User: What surface of the target does this minibinder cover? The target is a bacterial DinB-like domain-containing protein.

Target sequence: MPVYPNLFEAAEVDAAVQRLAALTPKTVPAWGSMSVATMLAHVNVAYEMVYDDKHPRPNALMRFVLKRIVKQKVVGPDPYPHNTPTAPVFRIKDTRDFHTERERLVAYLRRVQHDGQRAFEGRESLSFGPLTAAEWNGLFSKHLDHHLRQFGV

Starting binder: MEEVLREFLEDLRASAGDPTIRRALEAVYAIFLARRAAGASDEELEELLRSGMYWGRLYAGFSQ

In silico complex, binder last:
């Protein structure tokens, strides 16, 4: 099974931050058409769903569908496929600054680690209801790893 | 209602290449049909379809 970083561990967050530090504004993707700045903004959306009250929320019926059909594809161990169409919540509609978005993502990673497993165990997710800490790590870490690999780091 | 449903069915048709998106939209459509048969309002039904179009691609959003 693929092994993703445990973002609740400081040394593993440090390693993820080092991967982010290897990116430049000109780094090109191995697949897809996103710029690196757009990719960083895109990854930040997953943390905005937790920490920022700005994204729309699915109603209970839609959450039932998402939990039943989508949840395991997001939180489970199987890697994402490449080159799928974007979802509206993840669509970046404007130009983003590389340095700003990288700094935001580093801050989110530090915040997740600082808040810790206990703050995440059973915490309500926007899309899937309560998740275990392991499921939260699957959601954050798999998504982060996917896009870092997309950009060769 | 007719416009929202048309948009939804086009979105479902366009999802043929991604089984996770297709399954999510198919589930929404099945619920739509059941809720309509149970007498749900046009407002409830339109909200369901719009929510399906918005959220049904959530998996793909992660993987872009």
């Amino acid at each position: 099974m693929p092994v993703y970083p445990n973002l609740f561990e400081a040394a593993e967050v440090d390693a993820a931050v080092q991967r982010l530090a290897a990116l430049t504004p000109k780094t090109v993707p191995a697949w897809g058409s996103m710029s690196v700045a757009t990719m960083l903004a895109h990854v930040n959306v997953a943390y905005e769903m937790v920490y920022d009250d700005k994204h729309p929320r699915p109603n209970a019926l839609m959450r039932f569908v998402l939990k039943r059909i989508v949840k395991q594809k997001v939180v489970g161990p199987d890697p994402y496929p490449h080159n799928t169409p974007t979802a509206p919540v993840f669509r970046i509609k404007d130009t983003r600054d590389f340095h700003t978005e990288r700094e935001r993502l580093v801050a989110y990673l530090r915040r997740v680690q600082h808040d810790g497993q206990r703050a995440f165990e059973g915490r309500e997710s926007l899309s899937f209801g309560p998740l275990t800490a392991a499921e939260w790590n699957g959601l954050f870490s798999k998504h982060l790893d996917h896009h870092l690999r997309q950009f060769g780091v | 209602m007719e416009e929202v449903l048309r948009e939804f069915l086009e979105d479902l048709r366009a999802s043929a290449g991604d089984p996770t998106i297709r399954r999510a939209l198919e589930a929404v459509y099945a619920i739509f049909l059941a809720r309509r048969a149970a007498g749900a309002s046009d407002e409830e039904l339109e909200e369901l379809l719009r929510s399906g179009m918005y959220w049904g691609r959530l998996y793909a959003g992660f993987s872009q």

Reply: It covers a largely hydrophobic helical stretch of the target from L61 to V74, the region from Y80 to F90, and a histidine cluster of H42, H143, H146 and H147. The binder uses its second and third helices and its tail. All structures and binding effects here come from a prediction model, so they are plausible guesses, not measurements. Each mutant is compared with the template, the best design so far.

User: Binder G61, in helix 3, makes a backbone hydrogen bond to target H42. What does G61Y do?

Reply: It ranks about the same, so the template stays. The tyrosine keeps that bond and reaches target V45, A46, F90 and H143. Losses elsewhere, including binder A60's bond to target T84, may offset this.

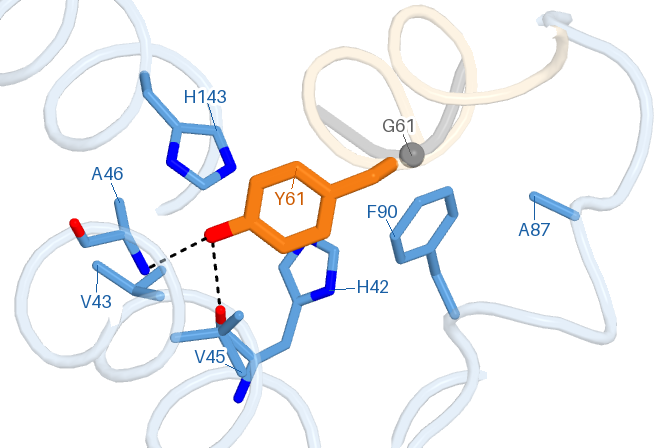
G61Y near target H42, A46 and F90, with the old side chain gray, the new one orange and target residues blue. Dashes in these pictures mark polar contacts in a single prediction; the discussion ignores those that don't recur across predictions.

User: And R23F/L58W? R23 in helix 2 touches target I69, and L58 in helix 3 touches L66, F90 and F128.

Reply: The mutant ranks lower. F23 still meets I69, while W58 switches to target V45 and M49. Tryptophan may be too bulky for leucine's site, but neither mutation is tested alone.

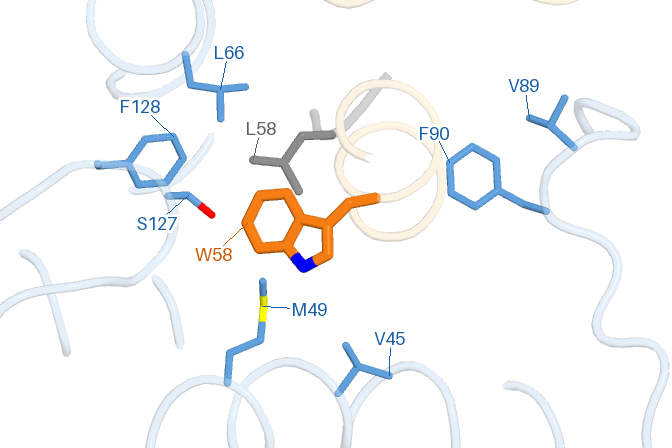
L58W among target V45, M49, L66 and F128.

User: Tail residue Q64 lies against target M34 and hydrogen-bonds to T86. What about Q64G?

Reply: Predicted binding is essentially unchanged, and glutamine stays. Glycine only grazes those residues, suggesting that the glutamine side chain adds little in this pose.

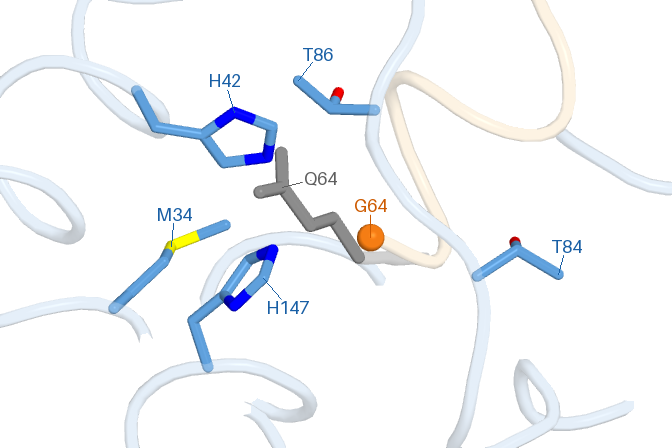
Q64G beside target M34, T84 and T86.

User: A24, in helix 2, only brushes target V65, I69 and V70. How does A24V fare?

Reply: It ranks far higher and becomes the template. Valine rests against I69, and binder T20 gains contact with target K73. The branched side chain probably fills a hydrophobic gap that alanine leaves open.

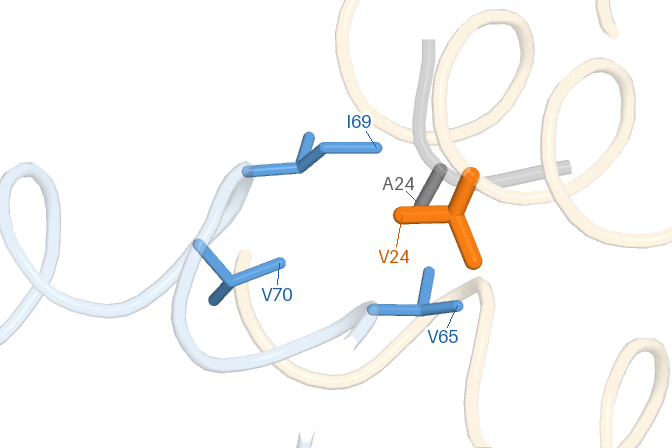
A24V facing target V65, I69 and V70.

User: What if Q64, still touching target M34 and T86, is changed by Q64M?

Reply: Predicted binding is stronger, so M64 joins V24 in the template. Methionine gives up the T86 hydrogen bond but contacts target H42, T86, A87 and F90. Its flexible, nonpolar chain may suit the surface around A87 and F90.

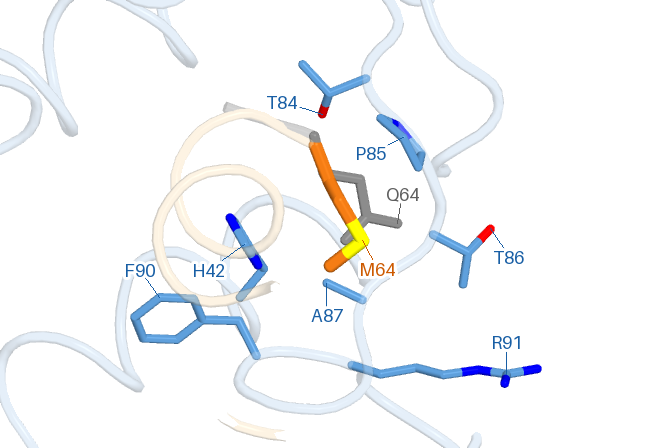
Q64M with target H42, T86, A87 and F90.

User: How about G61A, at the glycine bonded to target H42?

Reply: The ranking hardly moves, and glycine is retained. Alanine preserves the backbone bond and touches target F90. As with tyrosine, there seems to be room for a side chain but little net benefit.

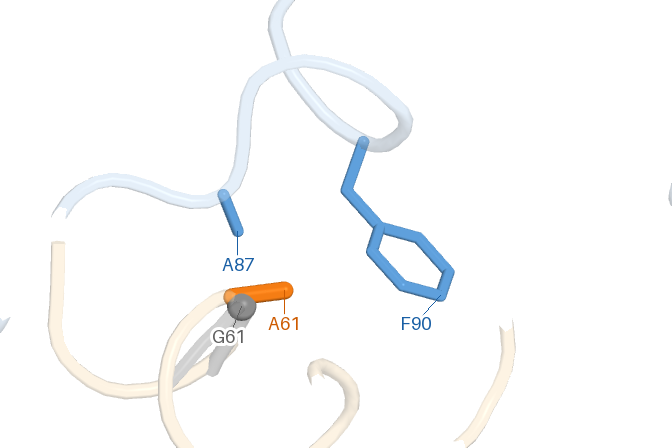
G61A next to target A87 and F90.

User: What does R23W/Y54F do? R23 meets target I69, and Y54 in helix 3 meets P56, P88 and V89.

Reply: This pair ranks far lower. The binder shifts, with W23 still on I69 and F54 holding only P56. Losing arginine's charge, adding bulk or removing tyrosine's hydroxyl could each contribute.

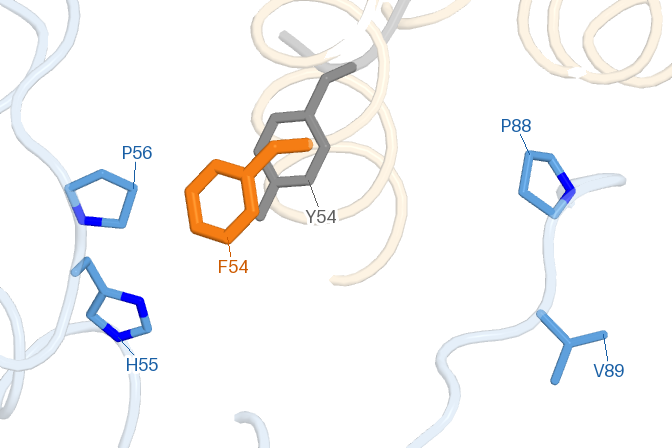
Y54F near target H55, P56, P88 and V89.

User: Y59, in helix 3, sits against target K73, Y80 and P81. And Y59W?

Reply: Modelled binding is weaker. The pose changes, placing tryptophan against target M49, V70, V74, S127 and F128. The larger ring may not fit the original arrangement.

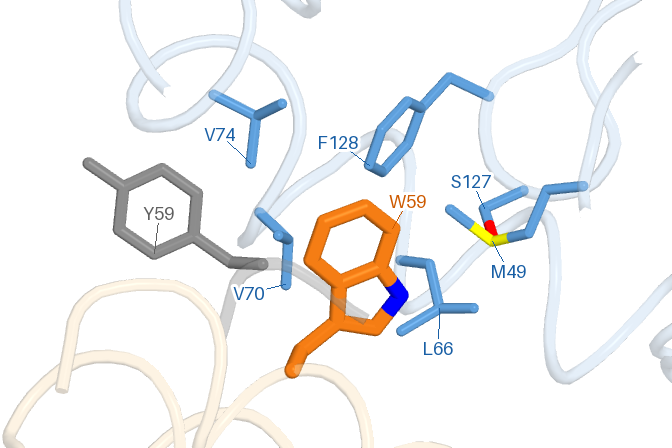
Y59W among target M49, V70 and F128, with the old binder laid onto the new pose.

User: V24 leans on target I69. What happens with the reversal V24A?

Reply: It ranks far lower. Alanine just skims target V65 and I69, and no other contacts change, which supports the idea that valine fills a gap.

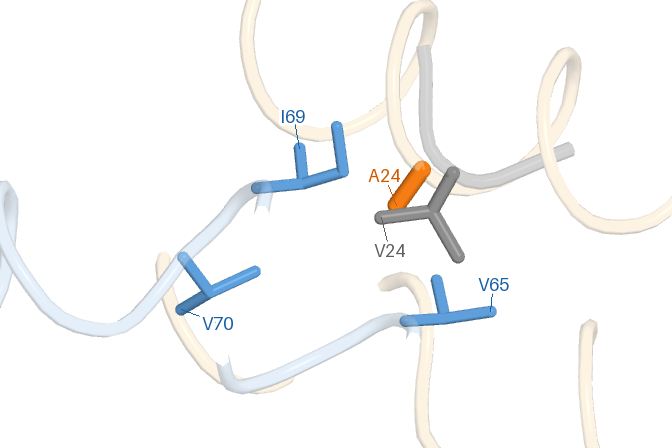
V24A opposite target V65, I69 and V70.

User: What about I31G/Y54W? I31 in helix 2 touches target L61, while Y54 touches P56, P88 and V89.

Reply: Predicted binding is much weaker. G31 has no stable target contact, and W54 keeps P56 and V89. Glycine may loosen the helix, or tryptophan may crowd binder W55, which loses target P56. Their effects cannot be separated.

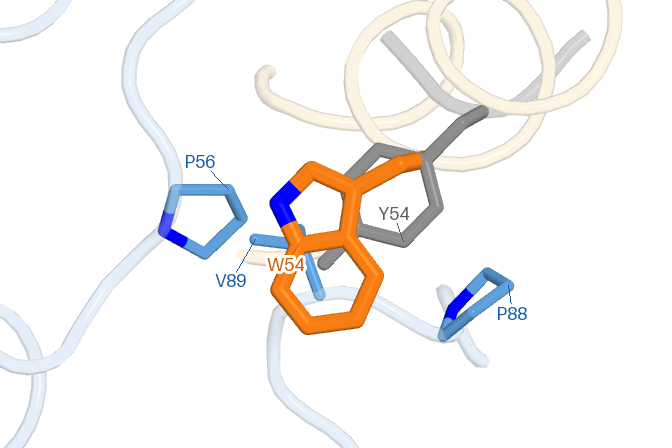
Y54W beside target P56, P88 and V89.

User: T20, in helix 2, contacts target K73. How does T20Q compare?

Reply: It ranks far below the template. Glutamine keeps K73 and adds target V70, but binder Y54 and R57 lose contacts along target A87 to V89. The longer side chain may disturb how helix 3 sits.

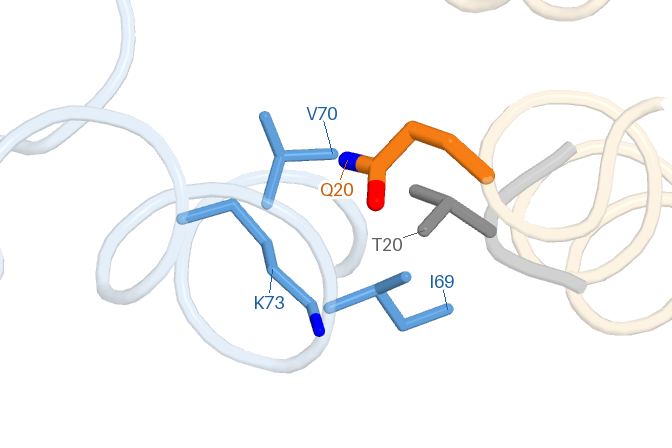
T20Q with target I69, V70 and K73.

User: L48, in helix 3, now only grazes target L61 and M62. And L48F?

Reply: The mutant ranks lower. Phenylalanine makes fuller contact with both, while binder M64 loses target A87 and F90. That distant loss might matter, but the local contacts do not explain the drop.

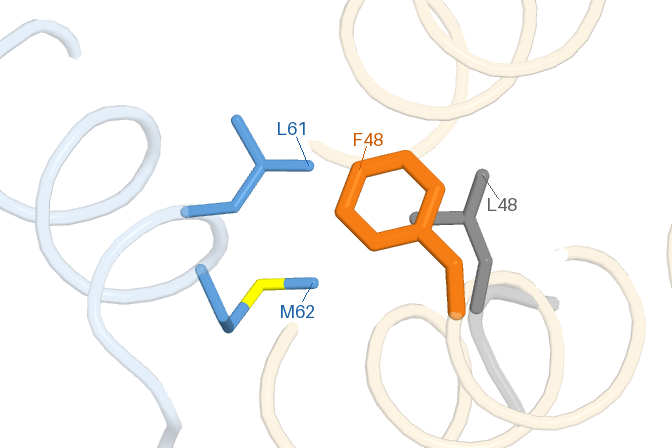
L48F next to target L61 and M62.

User: What does L58D do, where leucine touches target L66, F90 and F128?

Reply: Computed binding is much weaker. Aspartate hydrogen-bonds to target S127 but loses those hydrophobic contacts. The bond probably cannot repay the cost of taking a charge out of water.

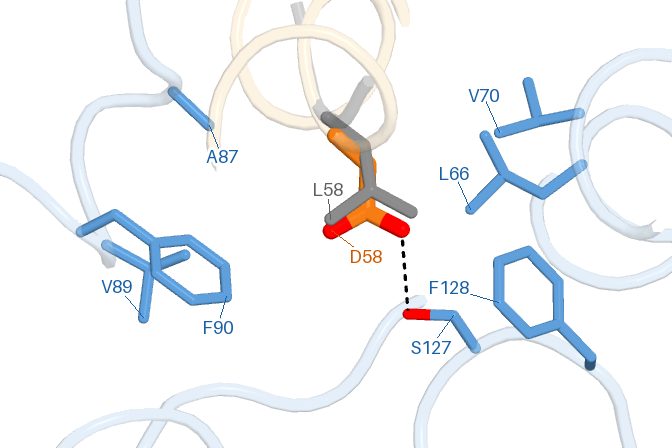
L58D among target L66, F90, S127 and F128.

User: R57, in helix 3, lies along target A87 and P88. How about R57L?

Reply: It ranks far lower. Leucine contacts target V89 and F90 instead, and the binder moves. Arginine's length or charge may suit this position better than a short nonpolar branch.

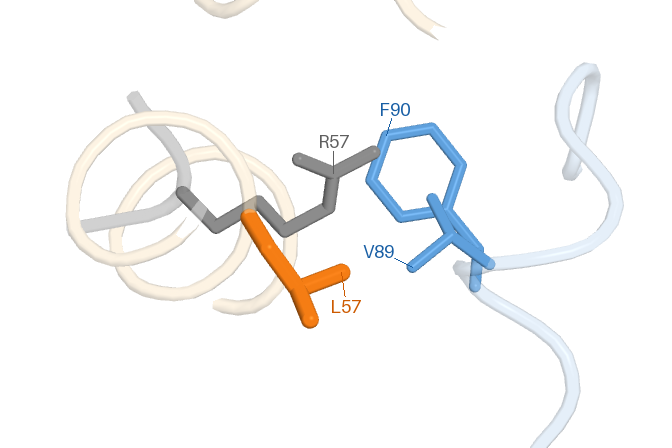
R57L near target V89 and F90, with the old binder laid onto the new pose.

User: And F62W/M64Q? F62, in helix 3, touches target V74, Y80, F90, L139 and H143, and M64 touches H42, T86, A87 and F90.

Reply: The pair ranks higher and becomes the template. In a shifted pose, W62 keeps the backbone bonds to target H42, H143 and H147, reaches A46 and M49, and hydrogen-bonds to Y80. Q64 bonds to the backbone of target F90 and I92, and binder helix 1 now meets F90. Both new side chains can donate hydrogen bonds, which may favor this pose, though neither can be credited alone.

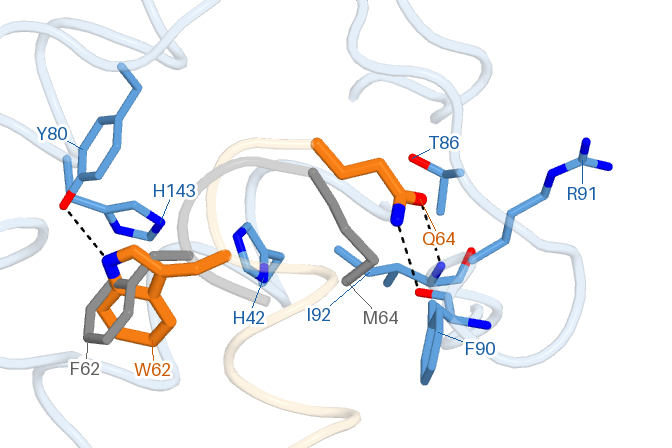
F62W/M64Q with target H42, Y80, F90, I92 and H143.

User: Besides those bonds, Q64 now touches target T86, R91 and I92. What does Q64D do?

Reply: Predicted binding is weaker. Aspartate bonds to T86 but loses the bonds to F90 and I92, probably because it is shorter and lacks the amide donor that this pose uses.

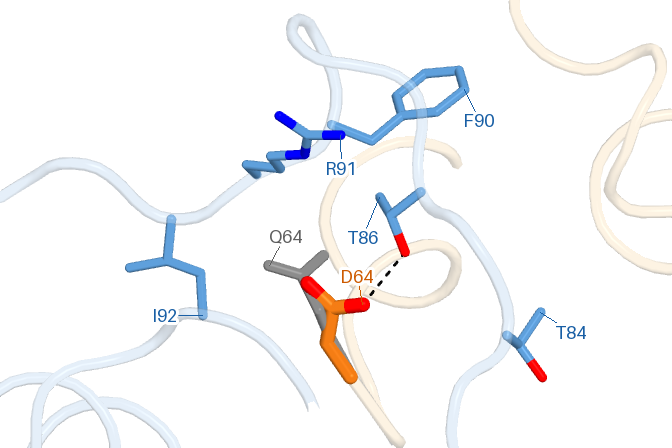
Q64D beside target T86, F90, R91 and I92.

User: In this template R57 rests on target F90. How does R57L fare here?

Reply: Again it ranks far lower. Leucine still touches F90, but binder A14, S15 and A60 all lose it. Arginine may help hold the surrounding interface in place.

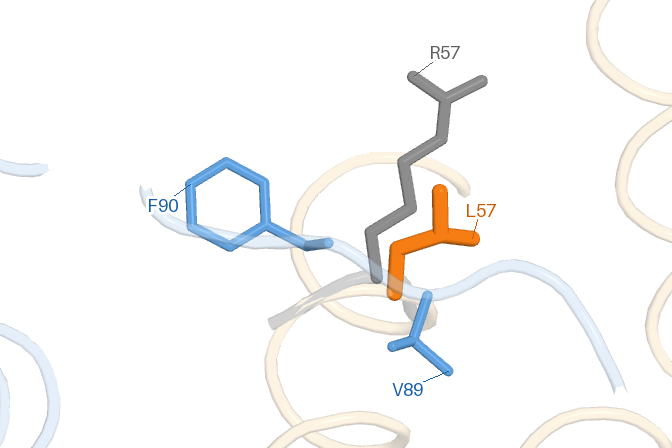
R57L facing target V89 and F90.

User: What about D11N/Y59L? D11 in helix 1 touches target F90. Y59 now touches target L66, V70, V74 and F128 and hydrogen-bonds to S127.

Reply: Expected binding is much weaker. N11 keeps F90, whereas L59 holds only V70. Losing tyrosine's ring and hydroxyl is a plausible cause, though removing D11's charge may also count.

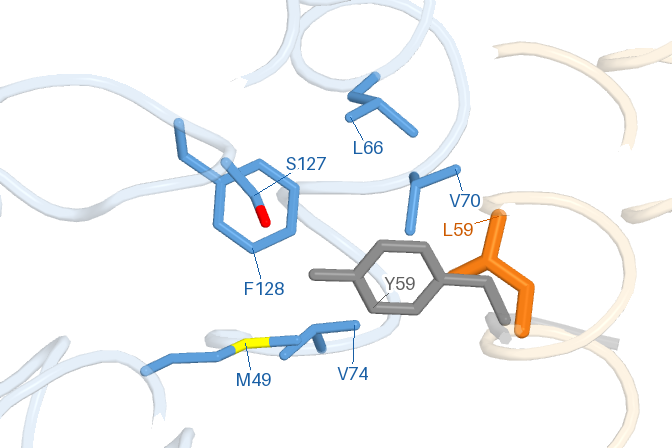
Y59L among target L66, V70, S127 and F128.

User: Which design is best overall?

Reply: The one carrying A24V/F62W, with position 64 back to glutamine. It ranks far higher than the start, and its interface is predicted with confidence.

Final binder: MEEVLREFLEDLRASAGDPTIRRVLEAVYAIFLARRAAGASDEELEELLRSGMYWGRLYAGWSQ

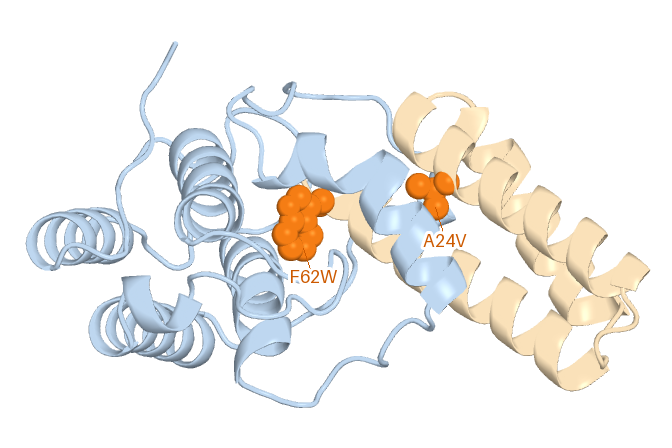
The final complex, with the target pale blue, the binder pale orange and the A24V/F62W side chains as orange spheres.

User: So what does this target want from a binder?

Reply: The predictions favor a snug hydrophobic fit against target V65 and I69, and valine at binder position 24 is the clearest gain. Aromatics in helix 3 carry much of the interface: W55, never mutated, against target M49, M62 and L66, Y59 against V70 and F128, and W62 beside Y80, its backbone bonded to the histidines. Alongside W62, glutamine at 64 is favored over aspartate, while methionine is favored in the earlier pose.

They also favor keeping binder T20, R57 and L58, and disfavor glutamine at 20, leucine at 57 and aspartate at 58. Extra bulk alone is no advantage: phenylalanine at 48 and tryptophan at 59 rank lower, and the larger residues tried at 61 bring no gain.